Student: The target is a bacterial TIGR04076 family protein, with this sequence: MKKVKITVVKCGWNQELVDKYATPGLKPCDYNTEGMTFISNGWQKPAGLCDNAWKSMMEYVFALSHGAENFYDGELKNRNAFVASCNDGFRPVSFLIEAMDEDADQMFE

The starting minibinder is: GKKLSDKADVKVAQELADEVIKSLKKHFGNAFSSKKVFENVVETFLQLAEYLKKKGGDLKQLRAIVRSQFVR

Folding the sequences together gives this model.
């Protein structure tokens, strides 16, 4: 089973939706900064990763760790990768998720 | 331990791997359907079974954990 690297690649902001539907004072996500990197063993959420982000990506992380490739018939330039976002509709954070060549040594504790 | 997986553990791990792959295949298409992927997922669930047994758990708990996380 392969390690999976998770990288924050964009901290988004949907201004039109915020204007229409959010209460005043909504602020960008302060949990994530572009370039932040996490390593998962394929089963566990890595320390420091946002829970909402994990819920959105965990099945792709598991699949990539177990050898899945070519999601949705080639949407990704890297066949061993996926791009996911957290589940926040106003300020979606986008993550690049990549299978590594390193094996995960310990999955369960 | 070495290869101490018994036949009951293997049957349950294979059953759960089929369930997970079928469930995720609904969303991922063929990305998650090769024989190598199946064998990897079986091995993961055998490792989880061994871990749970060390903690006093059993195959019923293995089914519950895997199904709650992946099967919809």
């Amino acid at each position: 089973m392969k390690k999976v690297k998770i990288t924050v690649v964009k901290c988004g902001w949907n201004q039109e939706l915020v204007d229409k539907y959010a209460t005043p004072g909504l602020k960008p996500c302060d949990y994530n900064t572009e370039g932040m990197t996490f390593i998962s063993n394929g089963w566990q959420k890595p320390a420091g990763l946002c829970d909402n982000a994990w819920k959105s990506m965990m099945e792709y992380v598991f699949a990539l760790s177990h050898g899945a490739e070519n999601f949705y018939d080639g949407e990704l330039k890297n066949r061993n990768a996926f791009v996911a976002s957290c589940n926040d509709g106003f300020r979606p954070v986008s993550f690049l998720i990549e299978a590594m060549d390193e094996d995960a040594d310990q999955m369960f504790e | 331990g070495k290869k101490l997986s018994d036949k009951a553990d293997v049957k349950v791990a294979q059953e759960l791997a089929d369930e997970v792959i079928k469930s995720l295949k609904k969303h991922f298409g063929n990305a998650f359907s090769s024989k190598k992927v199946f064998e990897n997922v079986v091995e993961t669930f055998l490792q989880l079974a061994e871990y749970l047994k060390k903690k006093g758990g059993d195959l019923k708990q293995l089914r519950a954990i895997v199904r709650s996380q992946f099967v919809r």

Tutor: Every structure and outcome here is computed, and nothing has been measured.

Student: What happens with Phe28 to Met and Gln47 to Glu in the binder?

Tutor: Predicted affinity rises, and this mutant becomes the parent sequence. In the first helix, flexible Met28 covers the same target residues as the ring did: Glu59, Tyr60, Ala63 and Phe71. In the second, Glu47 still rests on target Phe108. Binder His27 gains a hydrogen bond to target Glu59, which may contribute, but neither substitution can be credited alone.

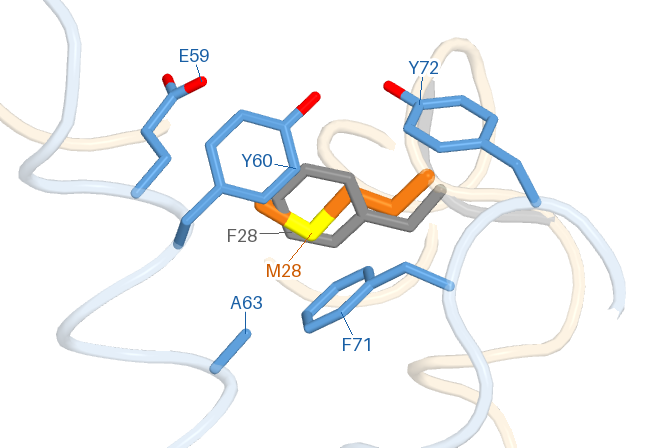
Phe28 to Met near target Glu59, Tyr60, Ala63 and Phe71, with the old side chain gray, the new one orange and target residues blue. Throughout, dashed lines are the polar contacts of just the one model drawn; the discussion ignores those that don't recur across predictions.

Student: On that parent, how about His27 to Arg and Val37 to Thr?

Tutor: The pair is expected to hurt, so the parent stays. Arg27 turns the hydrogen bond with target Glu59 into a salt bridge and keeps a backbone bond to target Tyr72. Thr37, in the second helix, shifts from target Gly67 to His66. These contacts don't explain the loss.

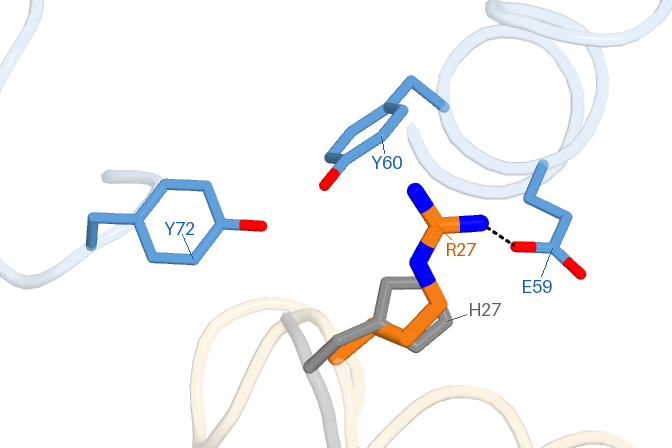
His27 to Arg beside target Glu59, Tyr60 and Tyr72.

Student: And binder Val42 to Ala with Leu59 to His?

Tutor: That mutant is inferior by the score. Neither position touches the target steadily, before or after. Losing hydrophobic side chains in the second and third helices may weaken the binder's own packing.

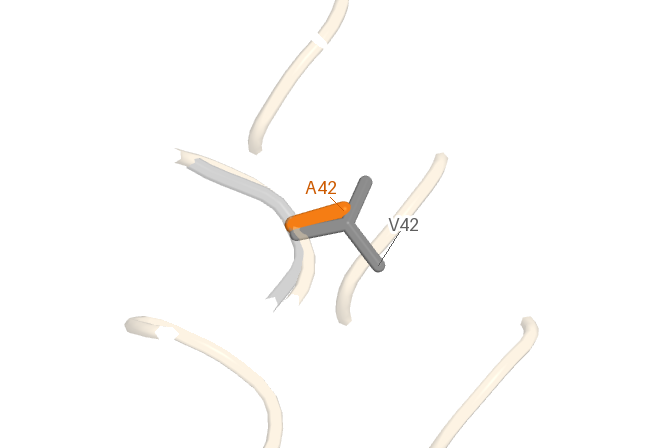
Val42 to Ala, with no target residue close enough to draw.

Student: What about Leu24 to Ala and Phe70 to Leu?

Tutor: Predicted affinity falls. Ala24, in the first helix, no longer reaches target Glu59. Leu70, in the third, still meets target Trp43 and Phe62, but a smaller aliphatic group may fit those rings less well.

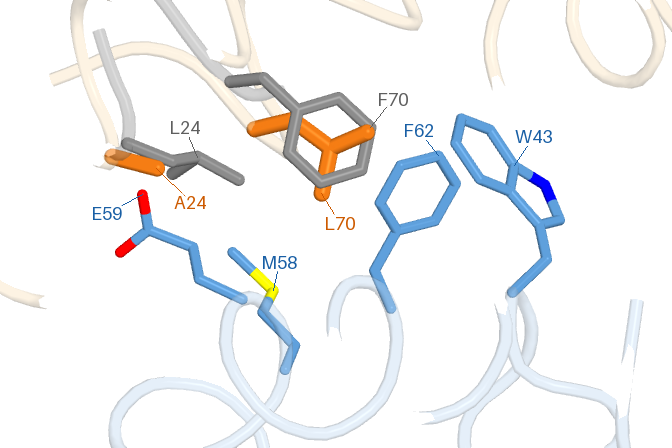
Phe70 to Leu and Leu24 to Ala, with target Trp43, Met58, Glu59 and Phe62.

Student: Suppose Asn40 goes to Val and Thr44 to Leu?

Tutor: This is predicted to be strongly deleterious, and no reliable bound arrangement emerges. In the parent's second helix, Asn40 hydrogen-bonds to the backbone of target His66, while Thr44 bonds to that same histidine and nestles against target Met107 and Phe108. Hydrocarbon side chains cannot make those bonds, a plausible cause.

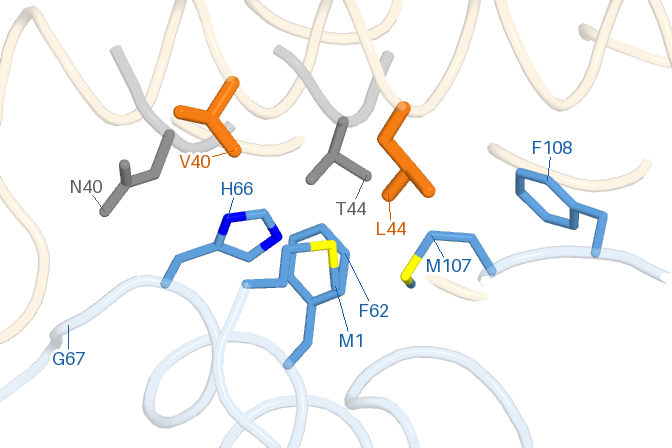
Thr44 to Leu and Asn40 to Val around target Met1, His66, Met107 and Phe108.

Student: How do binder Glu43 to Asp and Phe70 to Val fare?

Tutor: They are computed to be highly unfavorable. The shorter Asp43 loses target Met1. Val70 still touches target Trp43 and Phe62, but neighboring binder Gln69 loses target Met58. Reduced bulk at 70 may matter again, and both replacements are poorer helix formers.

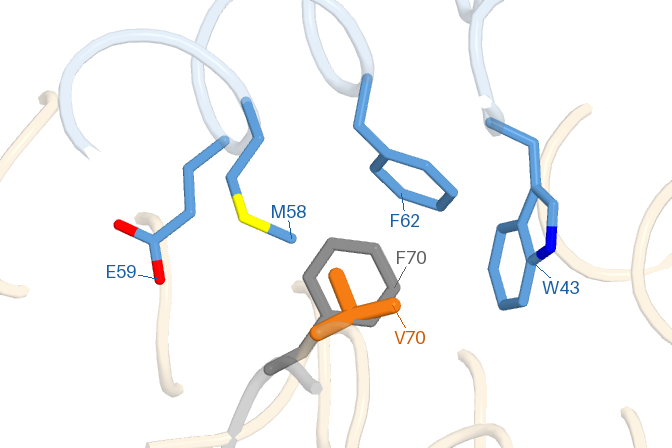
Phe70 to Val near target Trp43, Met58, Glu59 and Phe62.

Student: What if Phe32 and Val37 both become Tyr?

Tutor: Predicted affinity drops. Phe32, in the loop after the first helix, lay against target Phe62, Ala63 and Ala68. Tyr32 moves to target Glu69, taking over a backbone hydrogen bond from binder Ala31. Tyr37 spreads from target Gly67 onto Ala63, His66 and Ala68, so its ring may be displacing the loop.

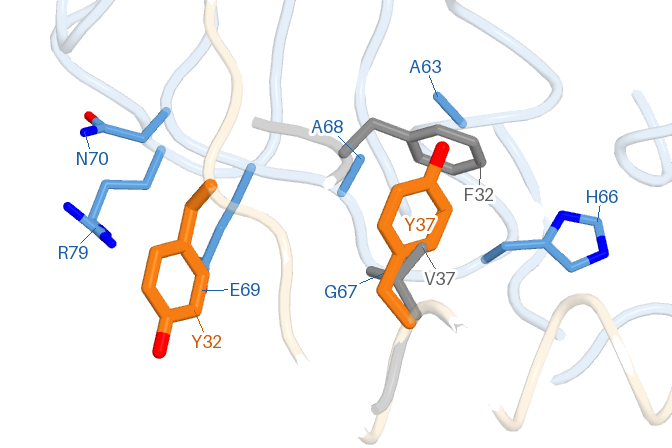
Phe32 to Tyr and Val37 to Tyr near target Ala63, His66, Gly67, Ala68 and Glu69, with the old binder laid onto the new pose.

Student: And Ala31 to Ser with Phe32 to Met?

Tutor: The pair is predicted to be neutral, and the parent is kept. Ser31 stays on target Phe71 but loses the backbone bond to target Glu69. Met32 retains only target Ala63. The loop apparently tolerates some lost contacts.

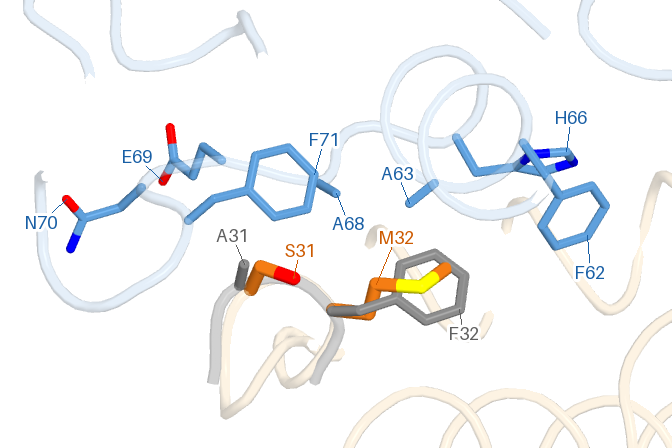
Ala31 to Ser and Phe32 to Met, with target Phe62, Ala63, Ala68, Glu69 and Phe71.

Student: What comes of Val41 to Thr and Thr44 to Lys?

Tutor: Predicted affinity falls sharply. Polar Thr41 only grazes target Phe62 and His66, where valine sat against both. Lys44 gives up target His66, Met107 and Phe108, hydrogen bond included, and touches Met1 instead. A long, charged side chain probably suits that site poorly.

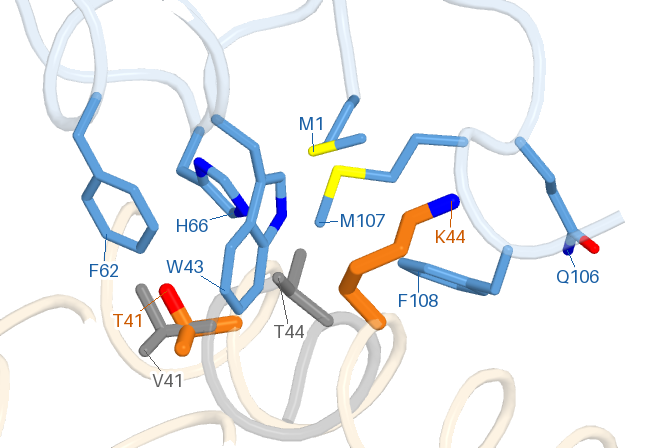
Thr44 to Lys and Val41 to Thr near target Met1, Phe62, His66, Met107 and Phe108.

Student: How about Phe32 to Lys and Phe45 to Met?

Tutor: These are expected to hurt. Lys32 leaves the nonpolar patch of target Phe62, Ala63 and Ala68, and Met45, in the second helix, loses target Phe62. Neither finds a steady new partner, so lost hydrophobic packing is a likely reason.

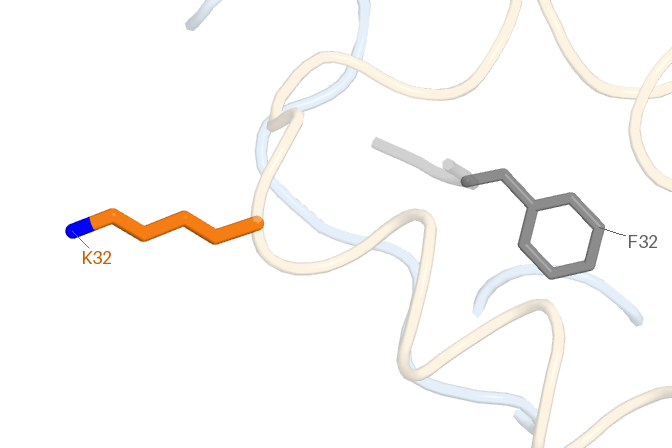
Phe32 to Lys, with the old binder laid onto the new pose and no target residue close enough to draw.

Student: What about His27 to Arg with Val41 to Ile?

Tutor: This mutant is superior by the score and becomes the parent sequence. Arg27 forms the salt bridge with target Glu59, though the backbone bond to target Tyr72 goes. Ile41 keeps target Phe62 and His66, and its extra carbon may fill the space better. Binder Phe70 gains target Glu59, while binder Phe32 loses target Phe62. Arg27 also appeared in an inferior mutant, so its own contribution is uncertain.

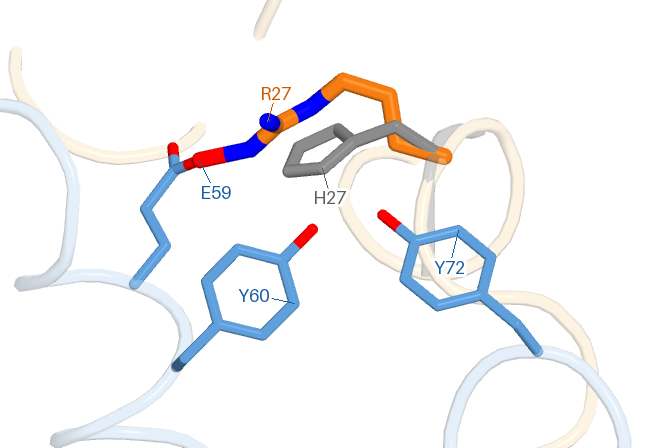
His27 to Arg with target Glu59, Tyr60 and Tyr72.

Student: From this parent, what do Phe32 to Leu and Val37 to Thr do?

Tutor: They are computed to be unfavorable. Leu32 keeps target Ala63 and Ala68, and Thr37 trades target Gly67 for His66, hydrogen-bonding to its backbone. However, binder Asn40 and Glu43 lose target Met1, and binder Thr44 exchanges target Met107 for Met1. The second helix may sit less well.

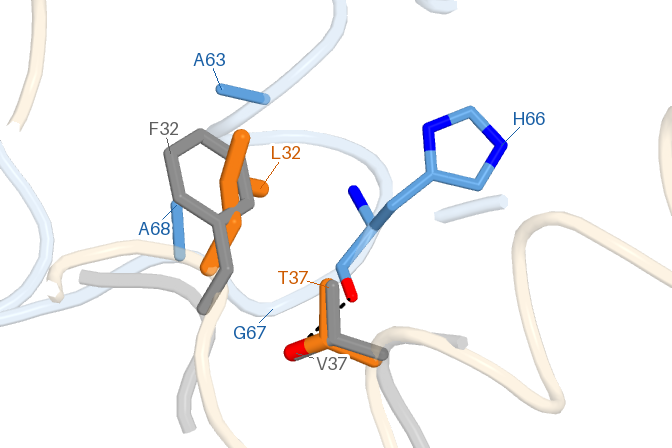
Val37 to Thr and Phe32 to Leu near target Ala63, His66, Gly67 and Ala68.

Student: And Val37 to Thr with binder Leu62 to Ala?

Tutor: Predicted affinity is about unchanged, so the parent stays. Thr37 now hydrogen-bonds to the backbones of target His66 and Gly67. Binder position 62, in the third helix, has no steady target contact either way. The new bonds bring no net gain, perhaps because they only replace bonds to water.

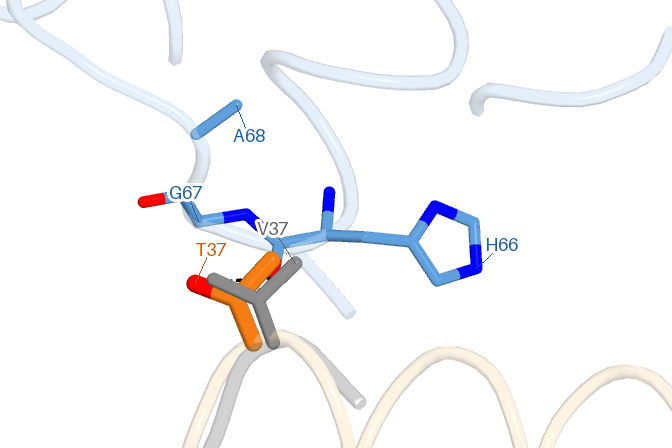
Val37 to Thr beside target His66, Gly67 and Ala68.

Student: What about Val37 to Thr with Leu46 to Ala?

Tutor: That combination is predicted to be deleterious. Thr37 again leaves target Gly67 and bonds to the His66 backbone. Neither Leu46 nor Ala46 touches the target steadily, yet binder Thr44 loses target Phe108, and binder Asn40 and Glu43 lose target Met1. Leu46 may support the second helix from within the binder.

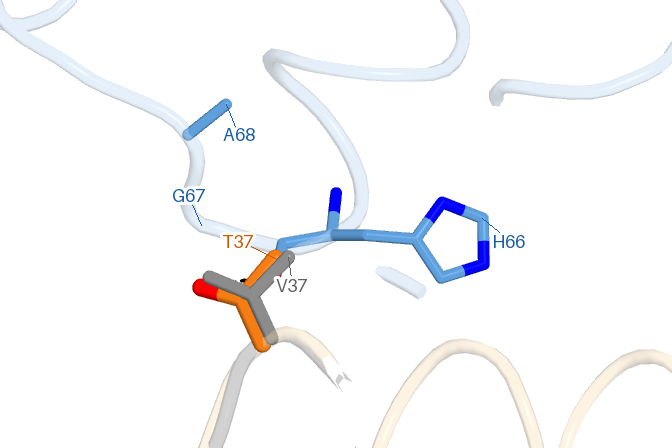
Val37 to Thr, with target His66, Gly67 and Ala68.

Student: How do Asn40 to Arg and Thr44 to Glu fare?

Tutor: They are expected to hurt greatly, and the model cannot place the binder with confidence. Two long, charged side chains replace the compact hydrogen-bonding partners of target His66. They can form hydrogen bonds too, which suggests that size and geometry matter alongside polarity.

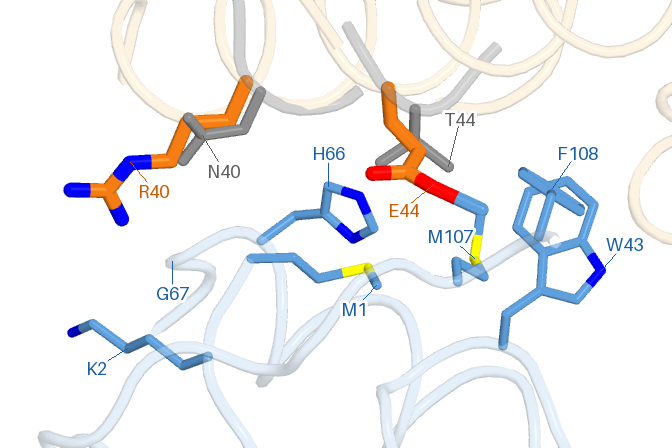
Thr44 to Glu and Asn40 to Arg around target Met1, His66, Met107 and Phe108.

Student: And Val37 to Phe with Ile41 to Leu?

Tutor: Predicted affinity declines. Phe37 leaves target Gly67 for Ala63, His66 and Ala68, while Leu41 keeps target Phe62 and His66. Binder Met28 loses target Phe71, and binder Thr44 loses target Met107. As with tyrosine, a ring at 37 may crowd its neighbors, though leucine's different branching could also matter.

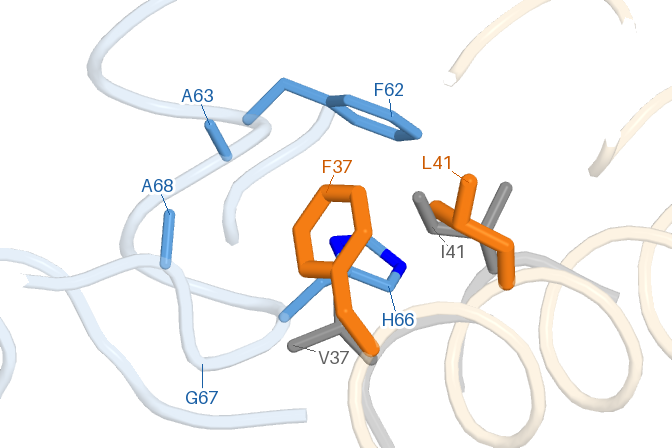
Val37 to Phe and Ile41 to Leu near target Phe62, Ala63, His66, Gly67 and Ala68.

Student: Which design is best overall?

Tutor: The one carrying His27 to Arg, Phe28 to Met, Val41 to Ile and Gln47 to Glu. It is far superior to the start by the score, with a confidently predicted interface: GKKLSDKADVKVAQELADEVIKSLKKRMGNAFSSKKVFENIVETFLELAEYLKKKGGDLKQLRAIVRSQFVR

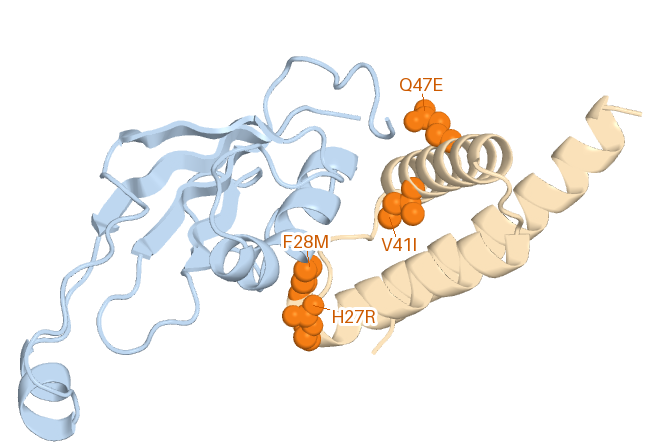
The whole final complex, with the target pale blue, the binder pale orange and side chains that differ from the start as orange spheres.

Student: So what does this target want from a binder?

Tutor: The predictions favor compact hydrogen-bonding residues, Asn40 and Thr44, against target His66. Every mutant replacing Thr44 fares far worse, although each carries a second substitution. Around them, the predictions favor hydrophobic cover: Ile41 and Phe45 on target Phe62, aromatic Phe70 on target Trp43 and Phe62, and Leu48 and Tyr51, never varied here, on target Phe108. The first helix offers Leu24 and Arg27 to target Glu59, and Met28 to target Tyr60 and Phe71. The loop suits a nonpolar residue at 32, Phe or possibly Met, against target Ala63.

The predictions argue against rings at binder position 37, bulky or charged residues at 40 and 44, lysine at 32, smaller side chains at 70, and assuming that hydrophobic residues away from the interface are free to trim.